# A nanobody against a glutathione S-transferase domain

The target is the N-terminal domain of a glutathione S-transferase from Gammaproteobacteria. The site combines exposed strands, their adjoining loops and an acidic helix.

Target sequence: MADLNALSLYHKEHCPFCHKVRAVMTELKLDIPLVDMNANAEEWQRLQSEGGKGMVPCLRIDQGGETQWMYESDDIIEYLRDNFA

The binder is a 125-residue nanobody that starts as: QVQLVESGGGLVQAGGSLRLACIASGRTRRLKIMAWFRQAPGKEREFVAAIELRDGSTYYGESVKGRFTISRDNAKNTVYLQMNRLKPEDTAVYFCAATEFFGTNLDSENIYQFWGQGTQVTVSS

Folding the sequences together gives this model.
């Protein structure tokens, strides 16, 4: 069972693909924390190293002591609809 | 969502070979990693092998390196486990697992979202 409290969205405010994901979060009334890449250089570096790509939007999930990453706005949107709609 | 179905298990004499298959169906487009785990009676579930579906990179548990080979056929949404030189200690239920996320600890069962029902492999001495 997916845990909403395990999620955070790495994003940039003015990125159109990030806006698409945030719009779906609003539609589904999901209170998922946002991590702003322009304000968090250390998290930007973490995304590049642990996720493998310095790209946003990226959904982070922390589960069972493991951190995992999902890229691509369309994948993230489908995931959110499948698990929280 | 995603369903995983294993096949190819059975009884085999020590030194023999088996090939397991795991077929993924349903919403498989987002799958990134597929893996095999196994569980022997009275033991915890053990990582066997994993494959990244994008580029075919493979990872193996220490107890099976050199004997087992994981491979994929993306056109069939199928992952295989070729098991050679089987030993009685390989006796276990073998489970297929899959995830839509990237991560670094592919041997942790906690990263896998979808699991098959398992297929029994019994290696007789």
């Amino acid at each position: 069972m997916a845990d909403l409290n395990a999620l955070s969205l790495y994003h940039k405010e003015h990125c159109p693909f990030c806006h698409k994901v945030r719009a779906v979060m609003t539609e589904l009334k999901l209170d998922i924390p946002l991590v702003d890449m322009n304000a968090n250089a250390e998290e930007w570096q973490r995304l590049q190293s642990e996720g493998g790509k310095g790209m946003v939007p990226c959904l982070r999930i922390d589960q069972g002591g493991e951190t995992q990453w999902m890229y691509e706005s369309d994948d993230i949107i489908e995931y959110l609809r499948d698990n929280f709609a | 969502q995603v369903q995983l179905v294993e096949s190819g298990g059975g009884l085999v004499q020590a030194g023999g070979s088996l090939r397991l298959a795991c077929i993924a169906s349903g919403r498989t487009r987002r799958l990134k990693i597929m893996a095999w785990f196994r569980q022997a009676p009275g033991k915890e579930r053990e990582f066997v092998a994993a494959i990244e579906l994008r580029d075919g990179s493979t990872y193996y548990g220490e107890s099976v390196k050199g004997r087992f080979t994981i491979s994929r056929d993306n056109a069939k949404n199928t992952v295989y486990l070729q098991m050679n030189r089987l030993k009685p200690e390989d006796t276990a239920v073998y489970f297929c697992a899959a995830t839509e996320f990237f991560g670094t600890n592919l041997d942790s069962e906690n990263i896998y979202q979808f699991w098959g029902q398992g297929t029994q492999v019994t290696v007789s001495s």

Numbering is sequential along each chain and follows no antibody scheme. All structures and effects on binding are a model's predictions, not measurements.

At the start, the binder's CDR1 loop sets Arg27, Arg29, Arg30 and Lys32 against the target's acidic Asp75, Glu78 and Asp82. In CDR2, Arg54 lies near target Lys53, while CDR3 runs along the target's strands. Each variant is made from the best design so far and compared with it, and every substitution is in the binder.

## The CDR3 aromatics and the CDR1 charges

How does the F101S, N110F variant stack up against the starting design? It is predicted to fall far behind. Binder Phe101 rests on target Ile61, Gln68, Trp69, Met70 and Tyr79, a largely hydrophobic patch that serine is too small and polar to cover. Binder Asn110 donates a hydrogen bond to the backbone of target Gly64, which a phenylalanine side chain cannot do. The variant has no reliable placement on the target, and either loss could contribute.

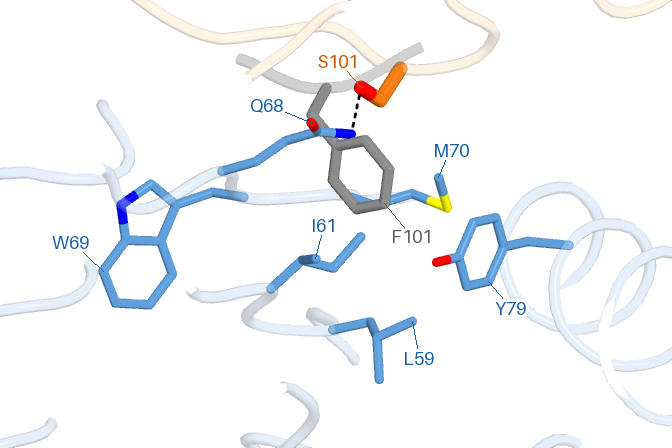
F101S beside target Ile61, Trp69, Met70 and Tyr79, with the old side chain gray, the new one orange and target residues blue. Dashes in these pictures mark polar contacts in a single prediction; some don't hold up in repeat predictions, and the text doesn't count them.

What do R29L and G103N do to the interaction? They loosen it greatly in the model, leaving no trustworthy arrangement of the complex. Leucine cannot keep the salt bridges from binder Arg29 to target Asp75 and Glu78. In CDR3, Gly103 only grazes target Thr67, but asparagine may crowd that spot or restrict the backbone. The two effects cannot be separated here.

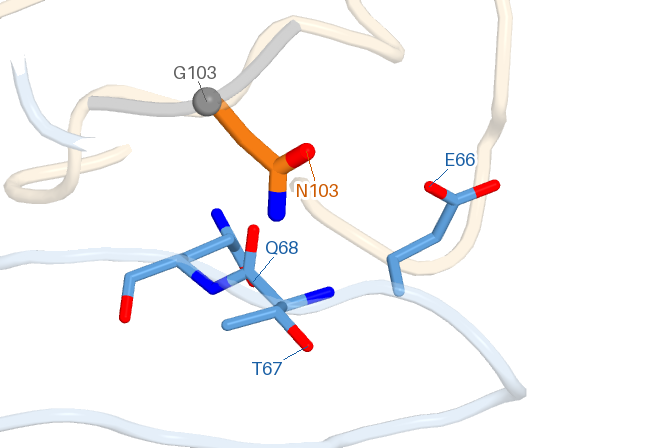
G103N laid onto the earlier design's pose, near target Glu66, Thr67 and Gln68.

Does the F102S, N105D variant lose or gain affinity? It loses a great deal of predicted affinity, and its position on the target becomes uncertain. Binder Phe102 makes a backbone-to-backbone hydrogen bond with target Trp69 and leans on target Tyr71. Serine could in principle keep the bond, but has no ring to offer. Binder Asn105 hydrogen-bonds to target Glu66, so aspartate there probably turns an attraction into repulsion between acids.

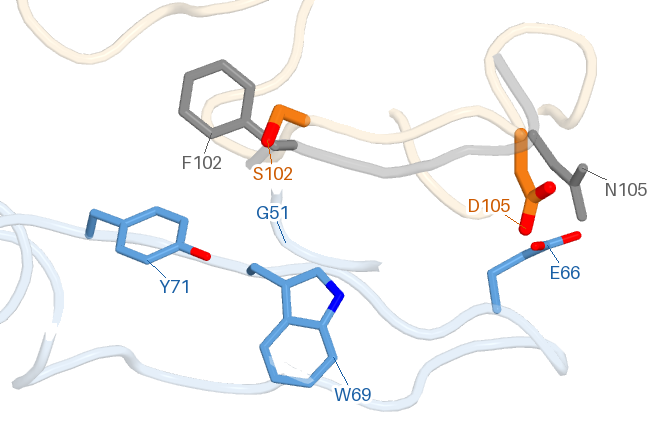
F102S and N105D overlaid on the earlier pose, with target Glu66, Trp69 and Tyr71.

In the model, do F101V and S108G tighten or loosen the complex? They loosen it severely, and no dependable binding geometry emerges. Valine keeps binder position 101 hydrophobic but probably cannot span the patch as a ring does. Glycine also removes the side chain with which binder Ser108 touches target Glu66, and may make CDR3 floppier, so the blame cannot go to valine alone.

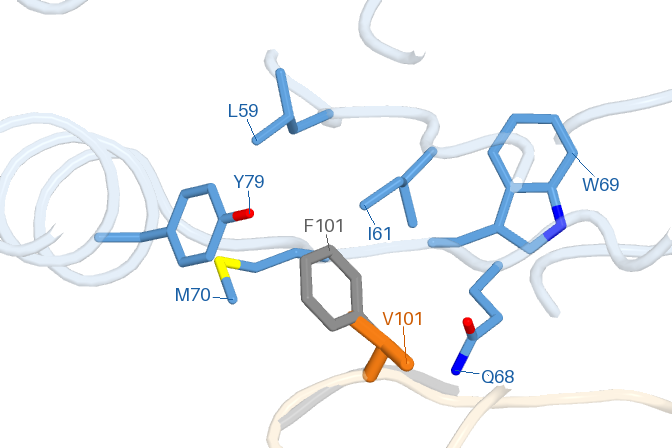
F101V placed on the earlier pose, among target Ile61, Gln68, Trp69, Met70 and Tyr79.

With F102M and G103A, does the binder become less sticky toward the target? Yes, it is predicted to be less sticky. Binder Met102 keeps the backbone bond to target Trp69 but loses the contact with target Tyr71, suggesting that a flat ring suits this place better than a flexible chain. Binder Ala103 merely brushes target Thr67 and Gln68. Further along CDR3, the backbone of Ile111 loses its hydrogen bond to target Gln68. The starting design remains the best design so far.

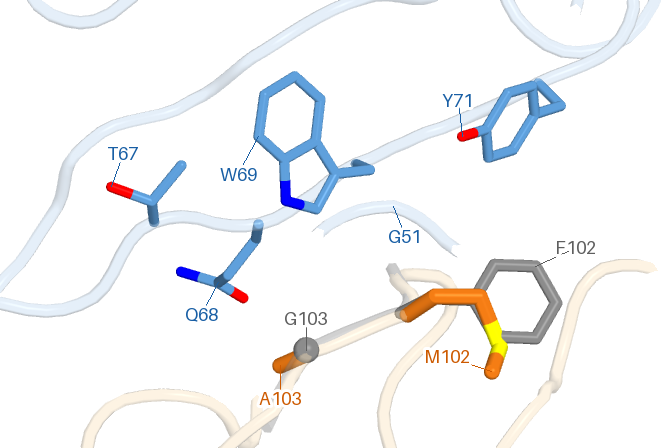
F102M and G103A beside target Thr67, Gln68, Trp69 and Tyr71.

## The flanks of CDR3 and the neighbouring loops

Does the T104K, N110I variant gain or lose affinity? It gains predicted affinity, and both substitutions are carried forward. Binder Thr104 hardly reaches target Glu50, whereas the longer Lys104 lies against it. Their charges are complementary, although no salt bridge appears. Binder Ile110 gives up asparagine's hydrogen bond to target Gly64 and settles against target Gln63 and Glu66. Closer packing at either position could explain the gain.

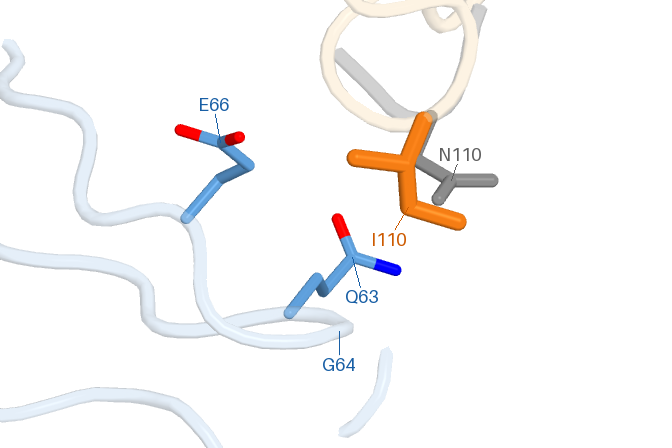
N110I beside target Gln63, Gly64 and Glu66.

How does the I111T, Q113D variant compare with the best design so far? Its computed binding is far behind, with no convincing fit to the target. Binder Ile111 nestles against target Glu66 and Gln68, and the smaller, more polar threonine may support that packing poorly. Binder Gln113 only skims target Tyr79, but aspartate brings negative charge toward an already acidic site, which may add to the cost.

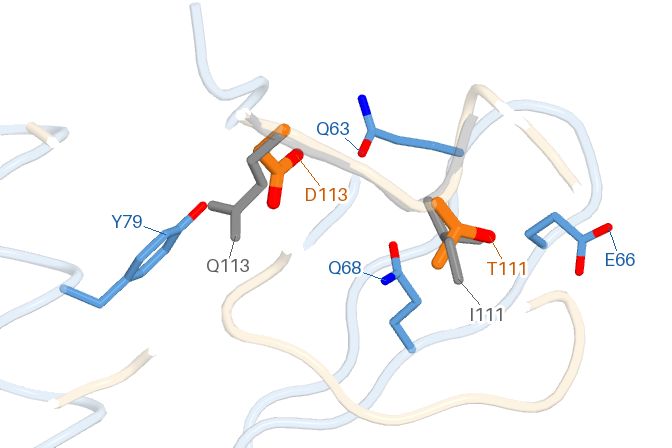
I111T and Q113D laid onto the earlier pose, with target Glu66, Gln68 and Tyr79.

What do K32R, S57N and F102Y do to the interaction? They tighten the modelled interaction, and all three are kept. Binder Arg32 preserves the salt bridge to target Asp75, and binder Tyr102 preserves both the backbone bond to target Trp69 and the packing against target Tyr71. Position 57 in CDR2 makes no lasting contact before or after. These unchanged contacts do not explain the gain, though they suggest that replacements retaining the charge and the ring are tolerated.

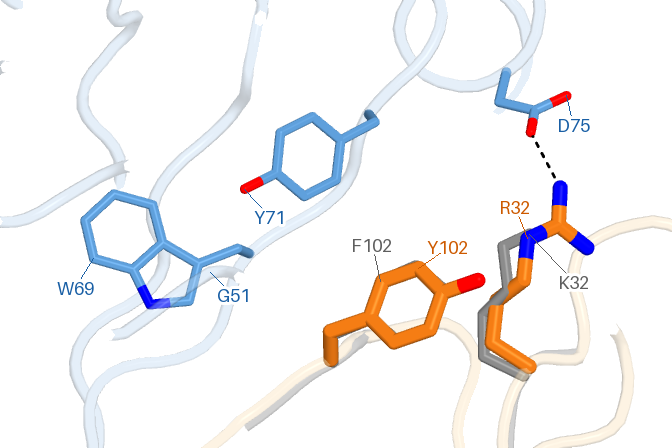
F102Y and K32R with target Trp69, Tyr71 and Asp75.

Does the R54D, E100W, I111E variant lose or gain affinity? It is predicted to lose heavily, and the model cannot place it with confidence. Aspartate at binder position 54 would relieve the like-charge pairing with target Lys53, but any benefit is hidden. Tryptophan adds much bulk where binder Glu100 lightly touches target Met70 and Tyr79. Glutamate in place of binder Ile111 puts an acid beside target Glu66, a plausible source of repulsion.

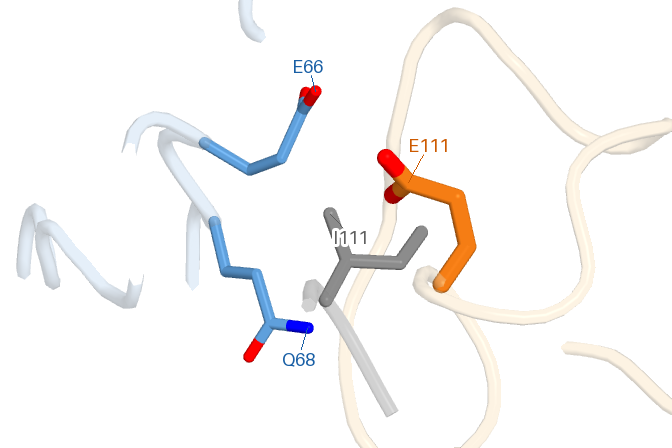
I111E beside target Glu66 and Gln68.

In the model, do G103S and I110K tighten or loosen the complex? They loosen it. Binder Lys110 lies against target Glu66, as Ile110 does, without forming a salt bridge, and binder Ser103 makes only glancing contacts. Elsewhere, binder Tyr102 shifts from target Tyr71 to target Gly51 and Gly52, and binder Asn105 stops packing against target Glu66. A new salt bridge from binder Arg54 to target Asp75 does not make up the difference. One possible reading is that replacing Gly103 displaces its neighbour, since the G103A variant also loses the Tyr71 contact.

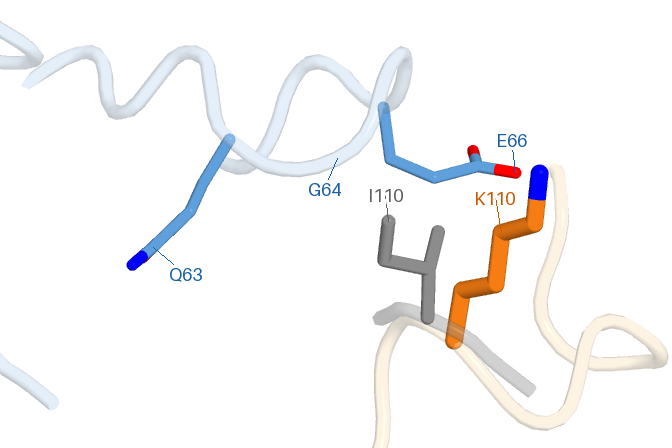
I110K beside target Gln63, Gly64 and Glu66.

## The charged contacts and the target's strands

With R30V, Y102D and K104N, does the binder become more or less sticky? It is expected to be much less sticky, and no clear binding mode survives. Binder Arg30 lies across target Asp75, Glu78 and Tyr79 and forms salt bridges with target Glu78 and Asp82. Valine has neither that reach nor that charge. Binder Asp102 lacks a ring for target Tyr71, and binder Asn104 may fall short of target Glu50. Any of these losses could matter.

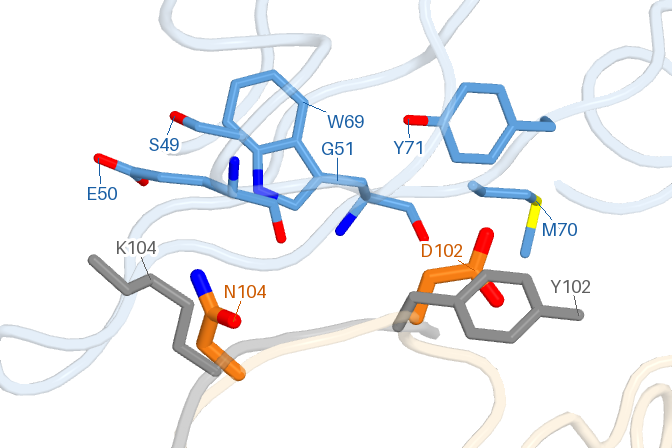
Y102D and K104N overlaid on the earlier pose, near target Glu50, Trp69 and Tyr71.

Does the R54T, T99Y variant gain or lose affinity? Its predicted affinity drops sharply, with no reliable structure for the complex. Removing binder Arg54 from beside target Lys53 looks helpful on charge alone, but target Glu72 and Asp75 are also nearby and may welcome the arginine. In CDR3, Thr99 scarcely meets target Gln68, and a bulky tyrosine might distort the loop. The contacts leave the cause unresolved.

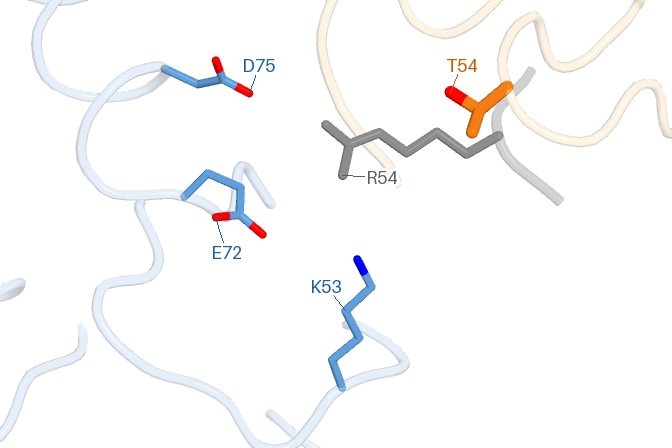
R54T near target Lys53, Glu72 and Asp75.

How does the R27K, F101N, I111E variant stack up against the best design so far? It trails far behind in the prediction and finds no secure position. Lysine keeps the charge that binder Arg27 now uses to pair with target Glu78 and Asp82, making it chemically the mildest change. Likelier causes are binder Asn101, which withdraws the ring from the hydrophobic patch, and binder Glu111, which again sets an acid beside target Glu66.

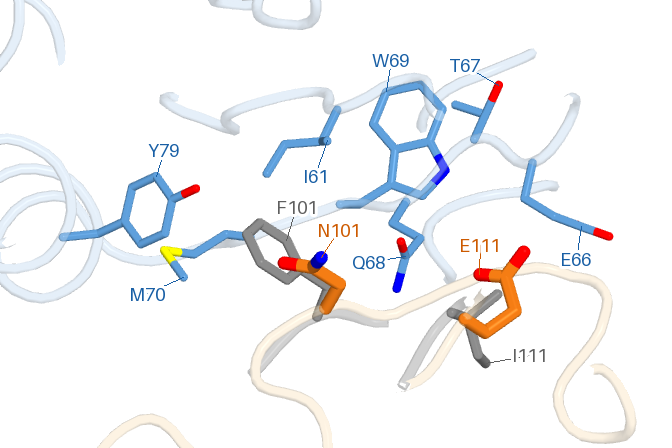
F101N and I111E placed on the earlier pose, with target Ile61, Glu66, Gln68, Met70 and Tyr79.

What do R29Q and I111D do to the interaction? They loosen it drastically in the model, leaving the binder's placement in doubt. Glutamine is polar but neutral, so it cannot replace the salt bridges from binder Arg29 to target Asp75 and Glu78. Binder Asp111 trades hydrophobic surface for negative charge near target Glu66. Both substitutions make the binder more negative, which probably suits this acidic site poorly.

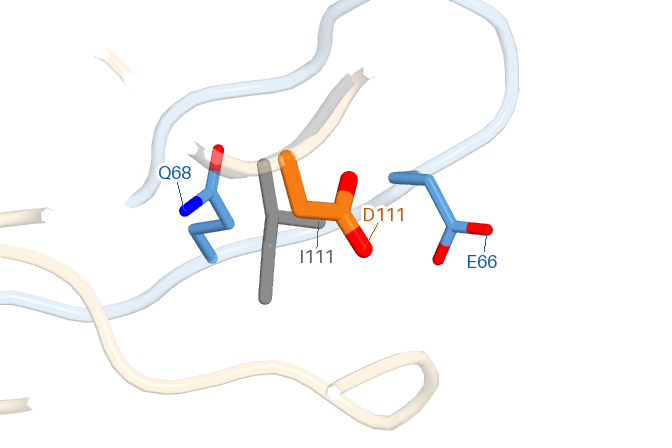
I111D laid onto the earlier pose, beside target Glu66 and Gln68.

Does the D55E, D107A variant lose or gain affinity? It gains computed affinity and becomes the best design so far. In CDR2, Asp55 has no stable contact, but glutamate, longer by one methylene, reaches target Lys53 and forms a salt bridge. Binder position 107 has no steady partner either way, though removing its charge may ease repulsion from the acidic surface. The new bridge is the most visible explanation, but its effect is not isolated.

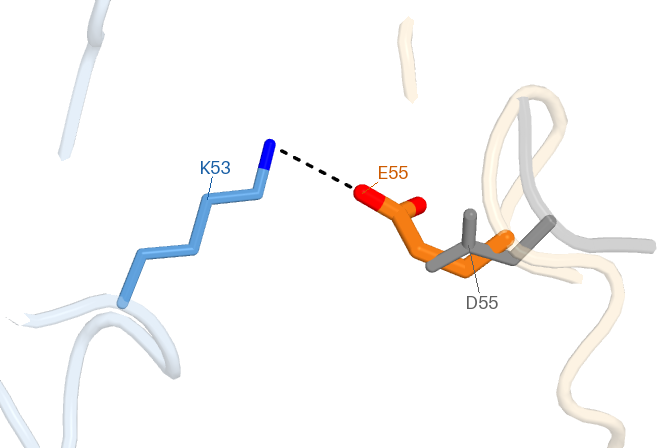
D55E beside target Lys53.

In the model, do I110F and I111F tighten or loosen the complex? They loosen it. Binder Ile110, which by now rests on target Gln63 and Gly64, gives way to a ring that only grazes target Gly64 and Gln68. Binder Phe111 keeps its backbone bond and packing with target Gln68 but loses target Glu66, and binder Ser108 also stops packing against that glutamate. Shape appears to matter here as well as hydrophobicity, and neither substitution is kept.

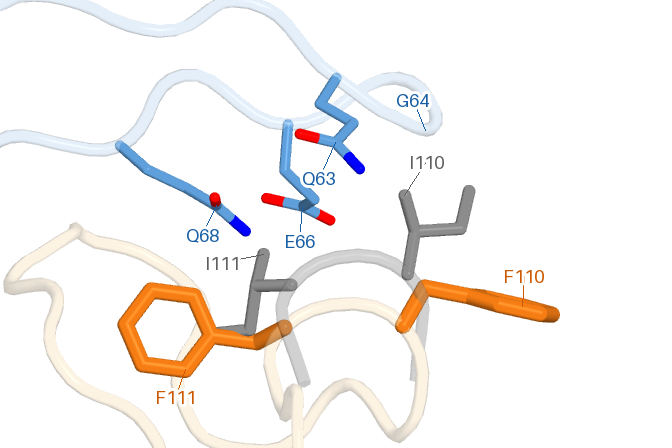
I110F and I111F with target Gln63, Gly64, Glu66 and Gln68.

## The whole interface

The best design overall carries K32R, D55E, S57N, F102Y, T104K, D107A and N110I. It is predicted to bind far better than the starting design, with a confidently modelled interface.

Its sequence is: QVQLVESGGGLVQAGGSLRLACIASGRTRRLRIMAWFRQAPGKEREFVAAIELREGNTYYGESVKGRFTISRDNAKNTVYLQMNRLKPEDTAVYFCAATEFYGKNLASEIIYQFWGQGTQVTVSS

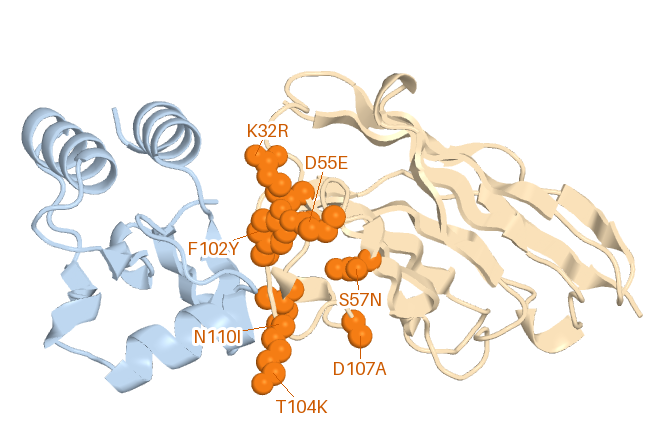
The final complex, with the target pale blue, the binder pale orange and side chains that differ from the start as orange spheres.

Because every variant combines substitutions, the preferences at single positions are inferences. In CDR3, the predictions favor phenylalanine at 101 on the target's hydrophobic patch, an aromatic ring at 102 against target Tyr71, and isoleucine at 111 against target Glu66 and Gln68. Backbone hydrogen bonds from binder positions 102 and 111 tie the loop to the target's strand. Around them, the favored binder has flexible Gly103, long Lys104, branched Ile110, and neutral, polar Asn105 and Ser108 to hydrogen-bond with target Glu66.

The predictions also favor matching charge locally: binder arginines at 27, 29, 30 and 32 face the acidic helix, while a glutamate at 55 reaches target Lys53. They disfavor binders that lose the ring at 101 or 102, neutralize Arg29 or Arg30, add a side chain at 103, put bulky rings at 110 and 111, or place an acid at 105 or 111 beside target Glu66.